The binder, a nanobody, covers a mixed patch of its target. A greasy ridge where a helix ends and a loop begins lies at the centre, with an acidic strand residue on one side and a histidine and an isoleucine on neighbouring strands. The target is the NIF system FeS cluster assembly NifU N-terminal domain-containing protein from an unclassified Candidatus Omnitrophota; proteins of this family act as scaffolds for building iron-sulfur clusters. The structures and the verdicts below all come from computed models, and nothing has been measured, so whether any of these designs binds is unknown.

Target sequence: MSCSNIPTKVLLKIDKEDKFISFNFVKIACKCSVSPIDKITNFFKGQTLNEIFEISLSKAFDELKIETEEEQFMFKLELDALKAAIANYLGVTNESVDKERCQILSIYHDDDGTSISMIILPPKA

Starting binder sequence: EVQLVESGGGVVQPGGSLRLSCVASRIIVSIRNMAWYRQTPGNQRDWLATILSTGRTYYADSVKGRFTVSRDNAKNTVYLQMNSLRPEDTALYYCRDNLGSYWGQGTLVTVSS

Structure prediction before any mutation:
């Protein structure tokens, strides 16, 4: 898949309590017919970073009604990217998250919270 | 050039305590996400604890309740308080500036009878 092979710029926003606000792709080198990024942002808004690590794909698919194989693939790809971004931000290393996919470009703090700009590499495999 | 210097390692008996220090130069620890890791021979560095620029802390399950990360902004220093030490805590301990991907040289902790 061409989208899965291209490094992507992303913006992660968290509030002053380190709760999730949004996760957006700043530049997408290709267009896919389905993209659940708005569903990801809406689903996780206000959750802690640890809660995002713990979500099961099957529960998320059911709650967000992500039913087609194409949409499930894109959701997993984008969720794995979000988890990699969070892991890099926190410095976490564990077997389920490949934080080396992610390179932080900048961290900016303001009155609303923290904005983290990153490059995310395609997943392995 | 950023420098991170870990100290405070040594030999302790099981159940003992140690406090590790990480003194930083050319970065300001209070505005960085700083983390502690450890490594045994032949293995990857394992994440232990993080202190965010906001002061919020996170811990790996293996050390939660036994280890505490903190900082002293006036001394530009990050600490790892290690309590209830076990033989499996024997490792080389590193601090890291997460944004810049800078590592110290490590301080050795040995827990043995």

In the starting model, the target's ridge is Tyr89, Leu90 and Gly91, running on into Val92 and Thr93. The binder's first loop (CDR1) reaches it through Asn33, whose side chain hydrogen-bonds to the backbone of Tyr89. From the second loop (CDR2), Thr50 and Tyr58 meet Leu90, Leu52 lies against Tyr89, Ser53 hydrogen-bonds to His109, and Arg56 rests on Asp18. In the third loop (CDR3), Asn98 hydrogen-bonds to the backbone of Leu90, Leu99 touches Ile104, and Arg96 sits near Lys99, a residue of like charge. Framework residues Tyr37, Arg45 and Trp47 hold the Gly91 to Thr93 stretch.

Each round makes one or more substitutions in the parent sequence, meaning the best design so far. Only a variant that ranks better becomes the new parent.

## Round 1: Y58E and R96K

These substitutions fall in CDR2 and CDR3 of the binder. Together they are predicted to be strongly deleterious, and the parent sequence stays. Tyr58 lies against target Leu90, while Arg96 sits near target Lys99; the model places neither replacement with confidence. Glu58 puts a charge where an aromatic ring met a greasy leucine, which may hurt, but the two changes cannot be separated.

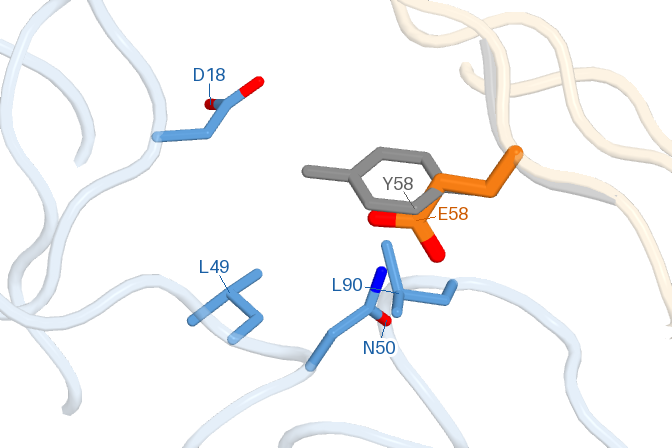
Y58E laid onto the earlier pose, old side chain gray, new one orange, and target Asp18, Leu49, Asn50 and Leu90 blue. Only one of the repeated predictions is pictured each time, with dashes for its possible hydrogen bonds; the description keeps to bonds found in a majority of the models.

## Round 2: R56Q

Here the arginine near the end of CDR2 becomes glutamine. The variant ranks far worse than the parent sequence, which is kept. Arg56 rests on target Asp18, an acidic residue, and the contact made by Gln56 cannot be modelled reliably. Glutamine is polar but uncharged, so the loss of positive charge beside an acid is a plausible cause.

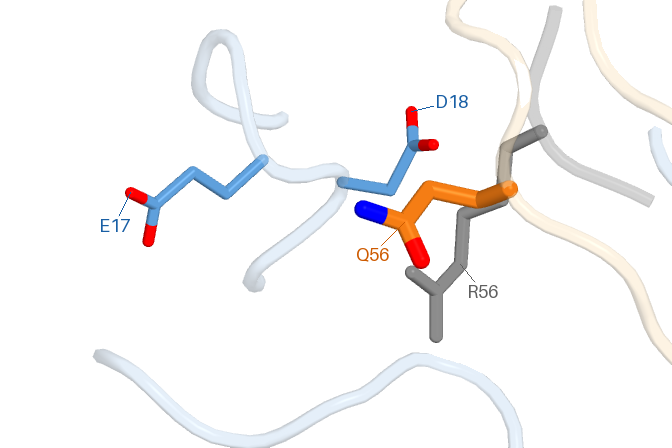
R56Q beside target Glu17 and Asp18.

## Round 3: N33Y

The substitution is in CDR1, at the binder's asparagine above the ridge. It is expected to give a much weaker binder, so Asn33 remains in the parent sequence. The Asn33 side chain hydrogen-bonds to the backbone of target Tyr89; for Tyr33 no trustworthy arrangement emerges. Tyrosine is also polar, so its greater bulk is the likelier problem.

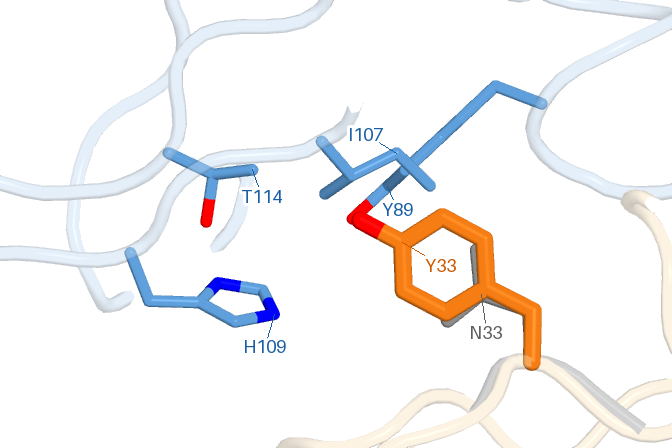
N33Y laid onto the earlier pose, near target Tyr89, Ile107, His109 and Thr114.

## Round 4: N33L

The same CDR1 position now receives leucine. This, too, is predicted to be strongly deleterious, and the parent sequence is unchanged. Leucine is close to asparagine in size, but its side chain cannot hydrogen-bond, so the link to the backbone of target Tyr89 has no replacement. That probably matters, although the variant's own contacts are too uncertain to confirm it.

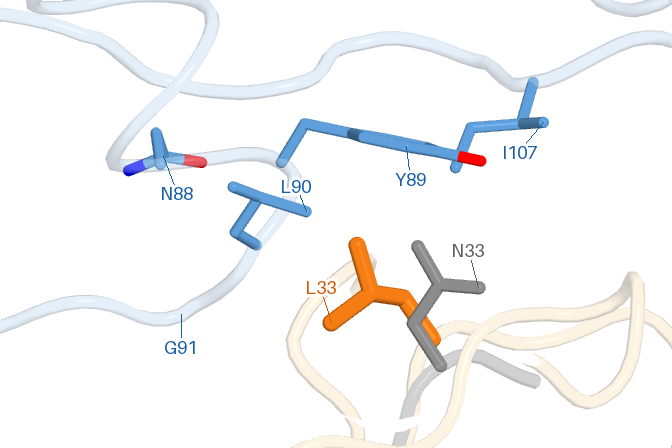
N33L near target Asn88, Tyr89, Leu90, Gly91 and Ile107.

## Round 5: R56V

Position 56 in CDR2 changes again, this time from arginine to valine. The result ranks far below the parent sequence and is dropped. Valine is short and uncharged, so it offers nothing to pair with the acid of target Asp18, where Arg56 sits. As with glutamine, the model gives no dependable contact for the new side chain.

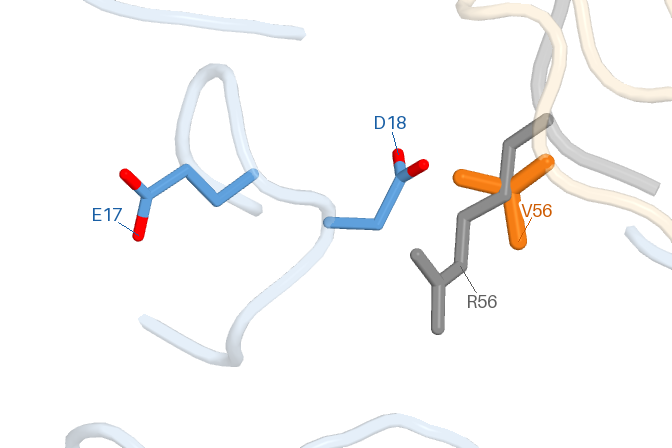
R56V beside target Glu17 and Asp18.

## Round 6: L52I and Y58L

Both substitutions are in CDR2, on the part of the binder that faces the ridge. The pair is expected to bind far more weakly, and neither change is carried forward. In the parent sequence Leu52 lies against target Tyr89 and Tyr58 against target Leu90, and both contacts become unclear. Leu58 stays greasy but gives up the aromatic ring, a possible cost; L52I may contribute as well.

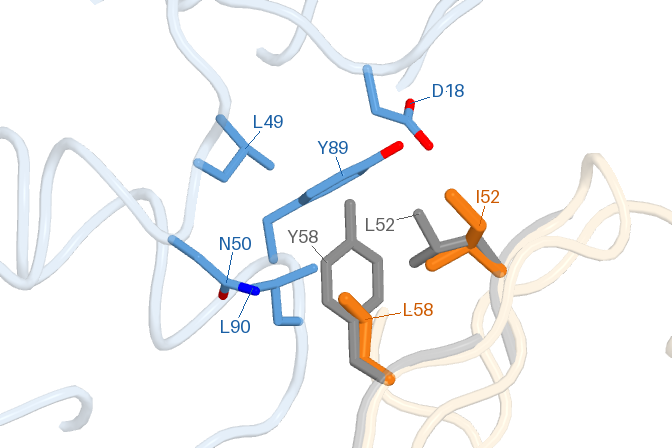
Y58L and L52I laid onto the earlier pose, near target Asp18, Leu49, Asn50, Tyr89 and Leu90.

## Round 7: S53K

The small serine in the middle of CDR2 becomes a long, charged lysine. This substitution is predicted to be neutral, so the parent sequence carries on with Ser53. Lys53 keeps a hydrogen bond to target His109. Elsewhere, binder Thr54 gains a hydrogen bond to Asp18, and the side chains of Arg56 and Asn98 gain hydrogen bonds to the backbones of Glu17 and Tyr89. The contacts do not show why these additions bring no gain.

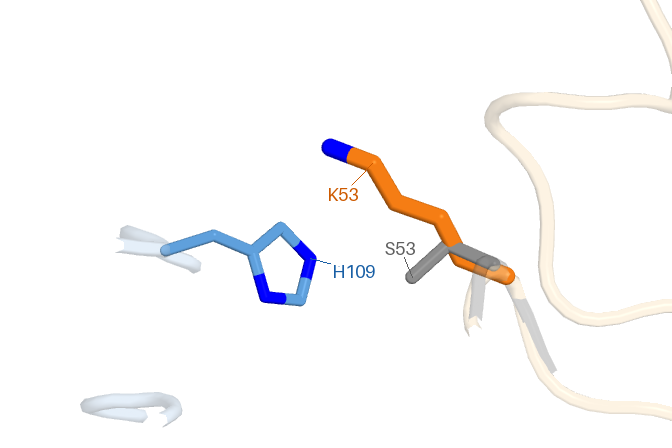
S53K beside target His109.

## Round 8: L52Y

Leu52, in CDR2, becomes tyrosine in this round. The variant ranks far worse, and leucine stays in the parent sequence. Leu52 lies against the ring of target Tyr89, whereas the position of Tyr52 is not resolved with any confidence. Tyrosine is considerably larger than leucine, so a lack of room is a reasonable guess.

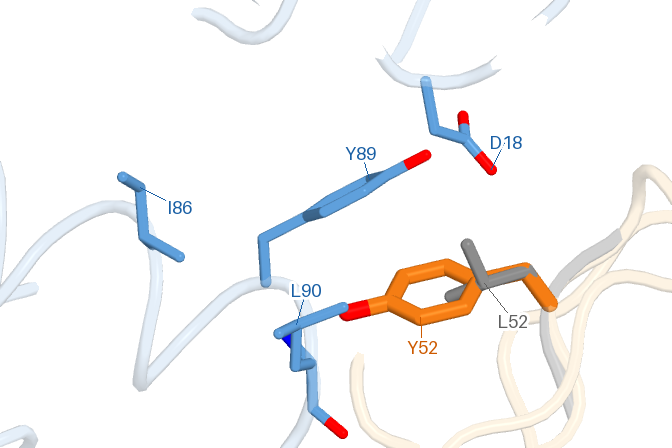
L52Y laid onto the earlier pose, near target Asp18, Ile86, Tyr89 and Leu90.

## Round 9: N98D

In CDR3, asparagine gives way to aspartate. The substitution is predicted to be strongly deleterious, and the parent sequence keeps Asn98. That side chain hydrogen-bonds to the backbone of target Leu90, a contact the model cannot reliably rebuild with Asp98. The two residues are almost the same size, so the added negative charge is the more likely culprit.

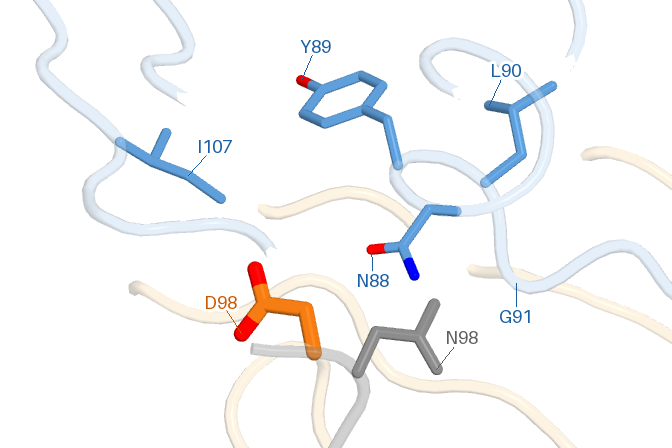
N98D laid onto the earlier pose, near target Asn88, Tyr89, Leu90, Gly91 and Ile107.

## Round 10: R96H

This round changes the arginine at the start of CDR3 to histidine. It ranks worse than the parent sequence, plainly though not drastically, and is set aside. Arg96 sits near target Lys99, and two positive charges should repel, so a mostly neutral histidine might look like a relief. The prediction goes the other way, and with His96 poorly placed, the contacts do not explain it.

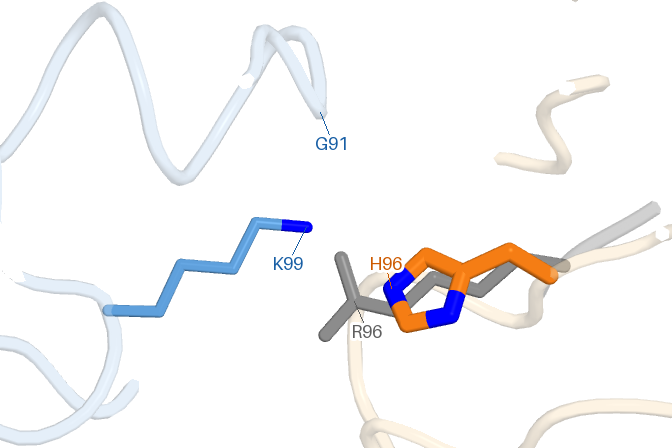
R96H beside target Gly91 and Lys99.

## Round 11: Y58T and N98S

One substitution is in CDR2 and the other in CDR3. Together they rank level with the parent sequence, which therefore stays. Thr58 still touches target Leu90, and the Ser98 side chain still hydrogen-bonds to its backbone. Binder Leu52 and Thr54 gain contacts with Asp18, while Ser53 loses its hydrogen bond to His109. Serine is small and polar, which may be how it preserves the role of Asn98, but the pair could also hide opposing effects.

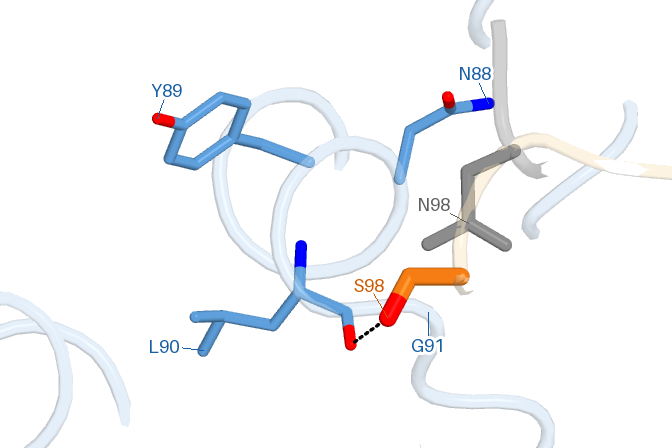
N98S near target Asn88, Tyr89, Leu90 and Gly91.

## Round 12: L99I

Near the tip of CDR3, leucine becomes isoleucine. The substitution is predicted to be beneficial, and Ile99 enters the parent sequence. Leu99 touches target Ile104, while Ile99 touches target Ile107 instead. Both side chains are greasy and equal in size, so the character of the contact is preserved; why the new partner should be better is not evident from the contacts.

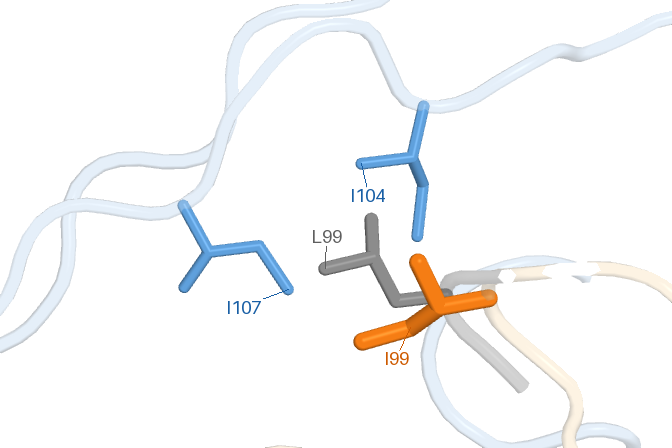
L99I near target Ile104 and Ile107.

## Round 13: N98V and I99M

Both substitutions are in CDR3, side by side. The double variant ranks better than the parent sequence and replaces it, carrying Val98 and Met99 forward. In the previous parent Asn98 makes only slight contact with target Leu90 and Gly91; Val98 sits firmly against both, as a greasy side chain on a greasy ridge might. Met99 turns from Ile107 to Ile104. Binder Arg45 gains a backbone hydrogen bond to Thr93, and Tyr58 gains contact with Leu49. This round alone cannot divide the credit.

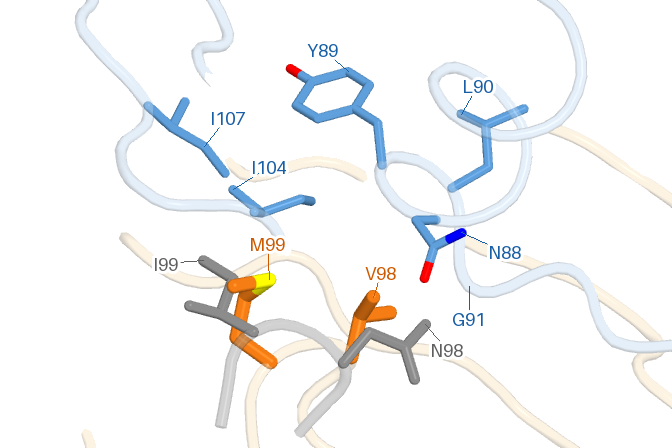
N98V and I99M near target Asn88, Tyr89, Leu90, Gly91, Ile104 and Ile107.

## Round 14: N33Y and S53A

CDR1 and CDR2 each change at one position here. The combination is expected to be a far weaker binder, and the parent sequence is retained. The hydrogen bonds from Asn33 to the backbone of target Tyr89 and from Ser53 to target His109 have no reliable successors. Since N33Y alone fares just as badly in the earlier background, the bulk of Tyr33 may be enough to account for this; the effect of S53A remains unknown.

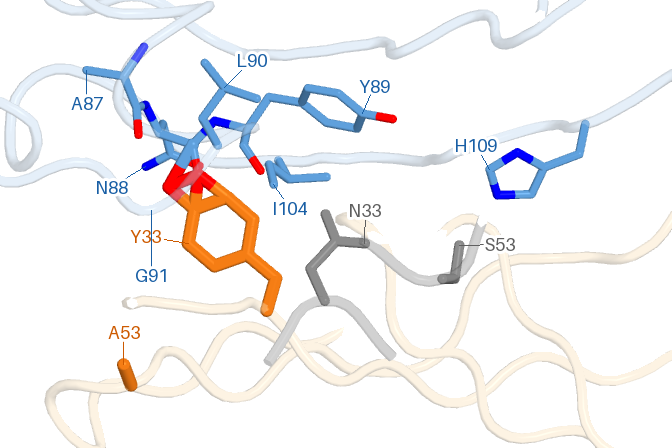
N33Y and S53A near target Ala87, Asn88, Tyr89, Leu90, Gly91, Ile104 and His109.

## Round 15: M99I

This substitution returns isoleucine to position 99 while Val98 stays. It is predicted to be neutral, and the parent sequence keeps Met99. The contact moves from target Ile104 back to Ile107, and binder Tyr58 loses its touch on Leu49. Because Val98 with Ile99 does about as well as Val98 with Met99, most of the gain from the earlier double substitution probably belongs to N98V.

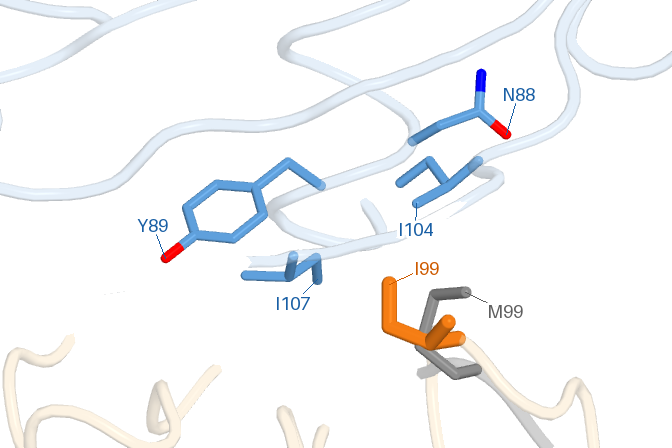
M99I near target Asn88, Tyr89, Ile104 and Ile107.

## Round 16: R56Y

Position 56 in CDR2 now takes an aromatic residue. The variant ranks far worse, and Arg56 is kept. In the current parent sequence Arg56 forms a salt bridge with target Asp18, hydrogen-bonds to the backbone of Lys16, and touches Glu17. Tyr56 still touches Glu17 and Asp18 but has no charge for a salt bridge, the likeliest reason for the drop. Binder Ser53 and Tyr58 also lose their hydrogen bonds to His109 and Asp18, despite small gains nearby.

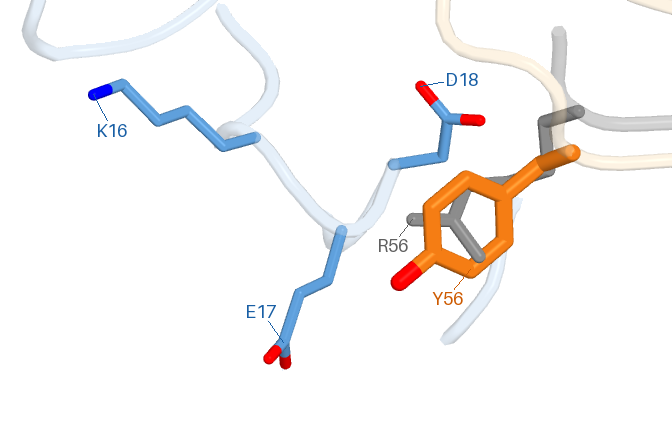
R56Y near target Lys16, Glu17 and Asp18.

## Round 17: T54S

In CDR2, threonine is trimmed to serine. The substitution ranks worse than the parent sequence and is not adopted. Thr54 only grazes target His109, whereas Ser54 hydrogen-bonds to Asp18, an apparent improvement. Yet binder Tyr58 gives up its own contacts with Asp18, and the Arg56 side chain shifts its hydrogen bond from the backbone of Lys16 to that of Glu17. This trade does not clearly explain the result.

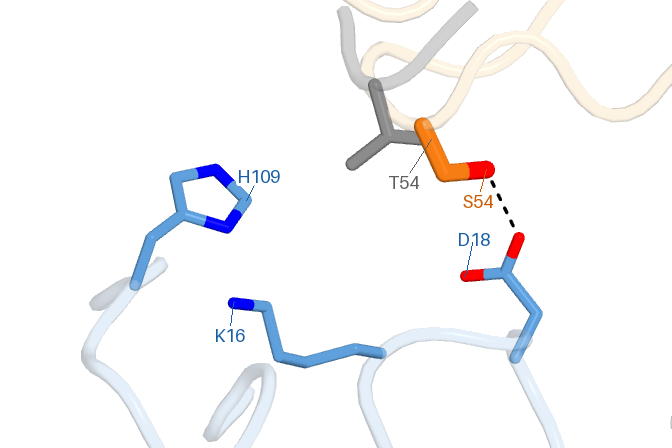
T54S near target Lys16, Asp18 and His109.

## Round 18: Y58I

Tyr58 in CDR2 is replaced by isoleucine, with no other change. This is predicted to be deleterious, by a plain margin, so the parent sequence stands. Tyr58 hydrogen-bonds to target Asp18 and also touches Leu49 and Leu90; Ile58 reaches only Leu90. A smaller side chain with no polar group plausibly covers less of this mixed surface. Binder Leu52 and Thr54 pick up contacts with Asp18, but these do not appear to compensate.

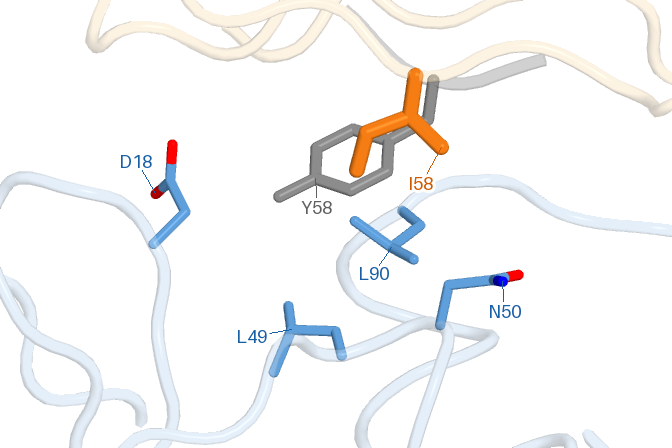
Y58I near target Asp18, Leu49, Asn50 and Leu90.

## Round 19: S53L

Ser53, in the middle of CDR2, becomes leucine. The substitution is predicted to be neutral, and the parent sequence is left as it is. Leu53 replaces the hydrogen bond to target His109 with simple contact against the same residue. Binder Tyr58 loses its contacts with Asp18, while Leu52 and Thr54 gain some there. The position seems to accept either a polar or a greasy side chain.

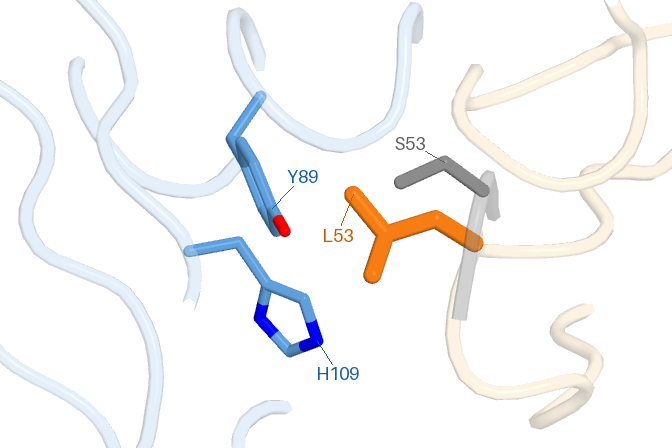
S53L near target Tyr89 and His109.

## The best design

The best design is the one from round 13, which differs from the start by N98V and L99M. It is predicted to rank far better than the starting binder, with moderate confidence in its modelled interface.

Final binder sequence: EVQLVESGGGVVQPGGSLRLSCVASRIIVSIRNMAWYRQTPGNQRDWLATILSTGRTYYADSVKGRFTVSRDNAKNTVYLQMNSLRPEDTALYYCRDVMGSYWGQGTLVTVSS

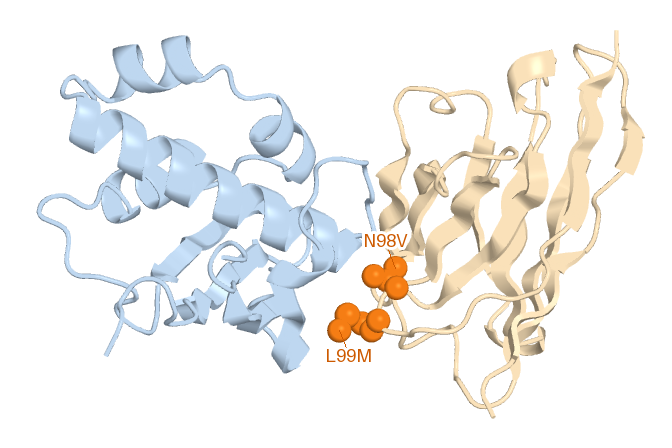
The whole final complex, target pale blue and binder pale orange, with Val98 and Met99 as orange spheres.

## What this target wants from a binder

The predictions favor a binder that grips the target's ridge at Tyr89 to Gly91 and also reaches the acidic Asp18. For Asp18, they favor arginine at binder position 56: glutamine, valine and tyrosine all rank far worse, and the tyrosine case suggests that contact without positive charge is not enough.

On the ridge, position 33 favors asparagine, compact and able to hydrogen-bond to the backbone of Tyr89; bulky tyrosine and nonpolar leucine both fail. Leucine is the safe choice at 52, where tyrosine fails; isoleucine was seen only alongside another change. Tyrosine suits 58, since isoleucine alone is worse, though threonine is tolerated in combination with N98S.

In CDR3, position 98 appears to favor a small greasy side chain such as valine against Leu90 and Gly91, and to disfavor the negative charge of aspartate. Position 99 needs a greasy residue facing Ile104 or Ile107: isoleucine ranks above leucine, and methionine about equals isoleucine. Arginine at 96 is best left alone despite nearby Lys99, for reasons the contacts do not reveal, and so is threonine at 54.

Position 53 is the forgiving one, where serine, lysine and leucine come out level, so it offers freedom more than gain. New contacts alone are also a poor guide: several variants gain hydrogen bonds and still rank no better.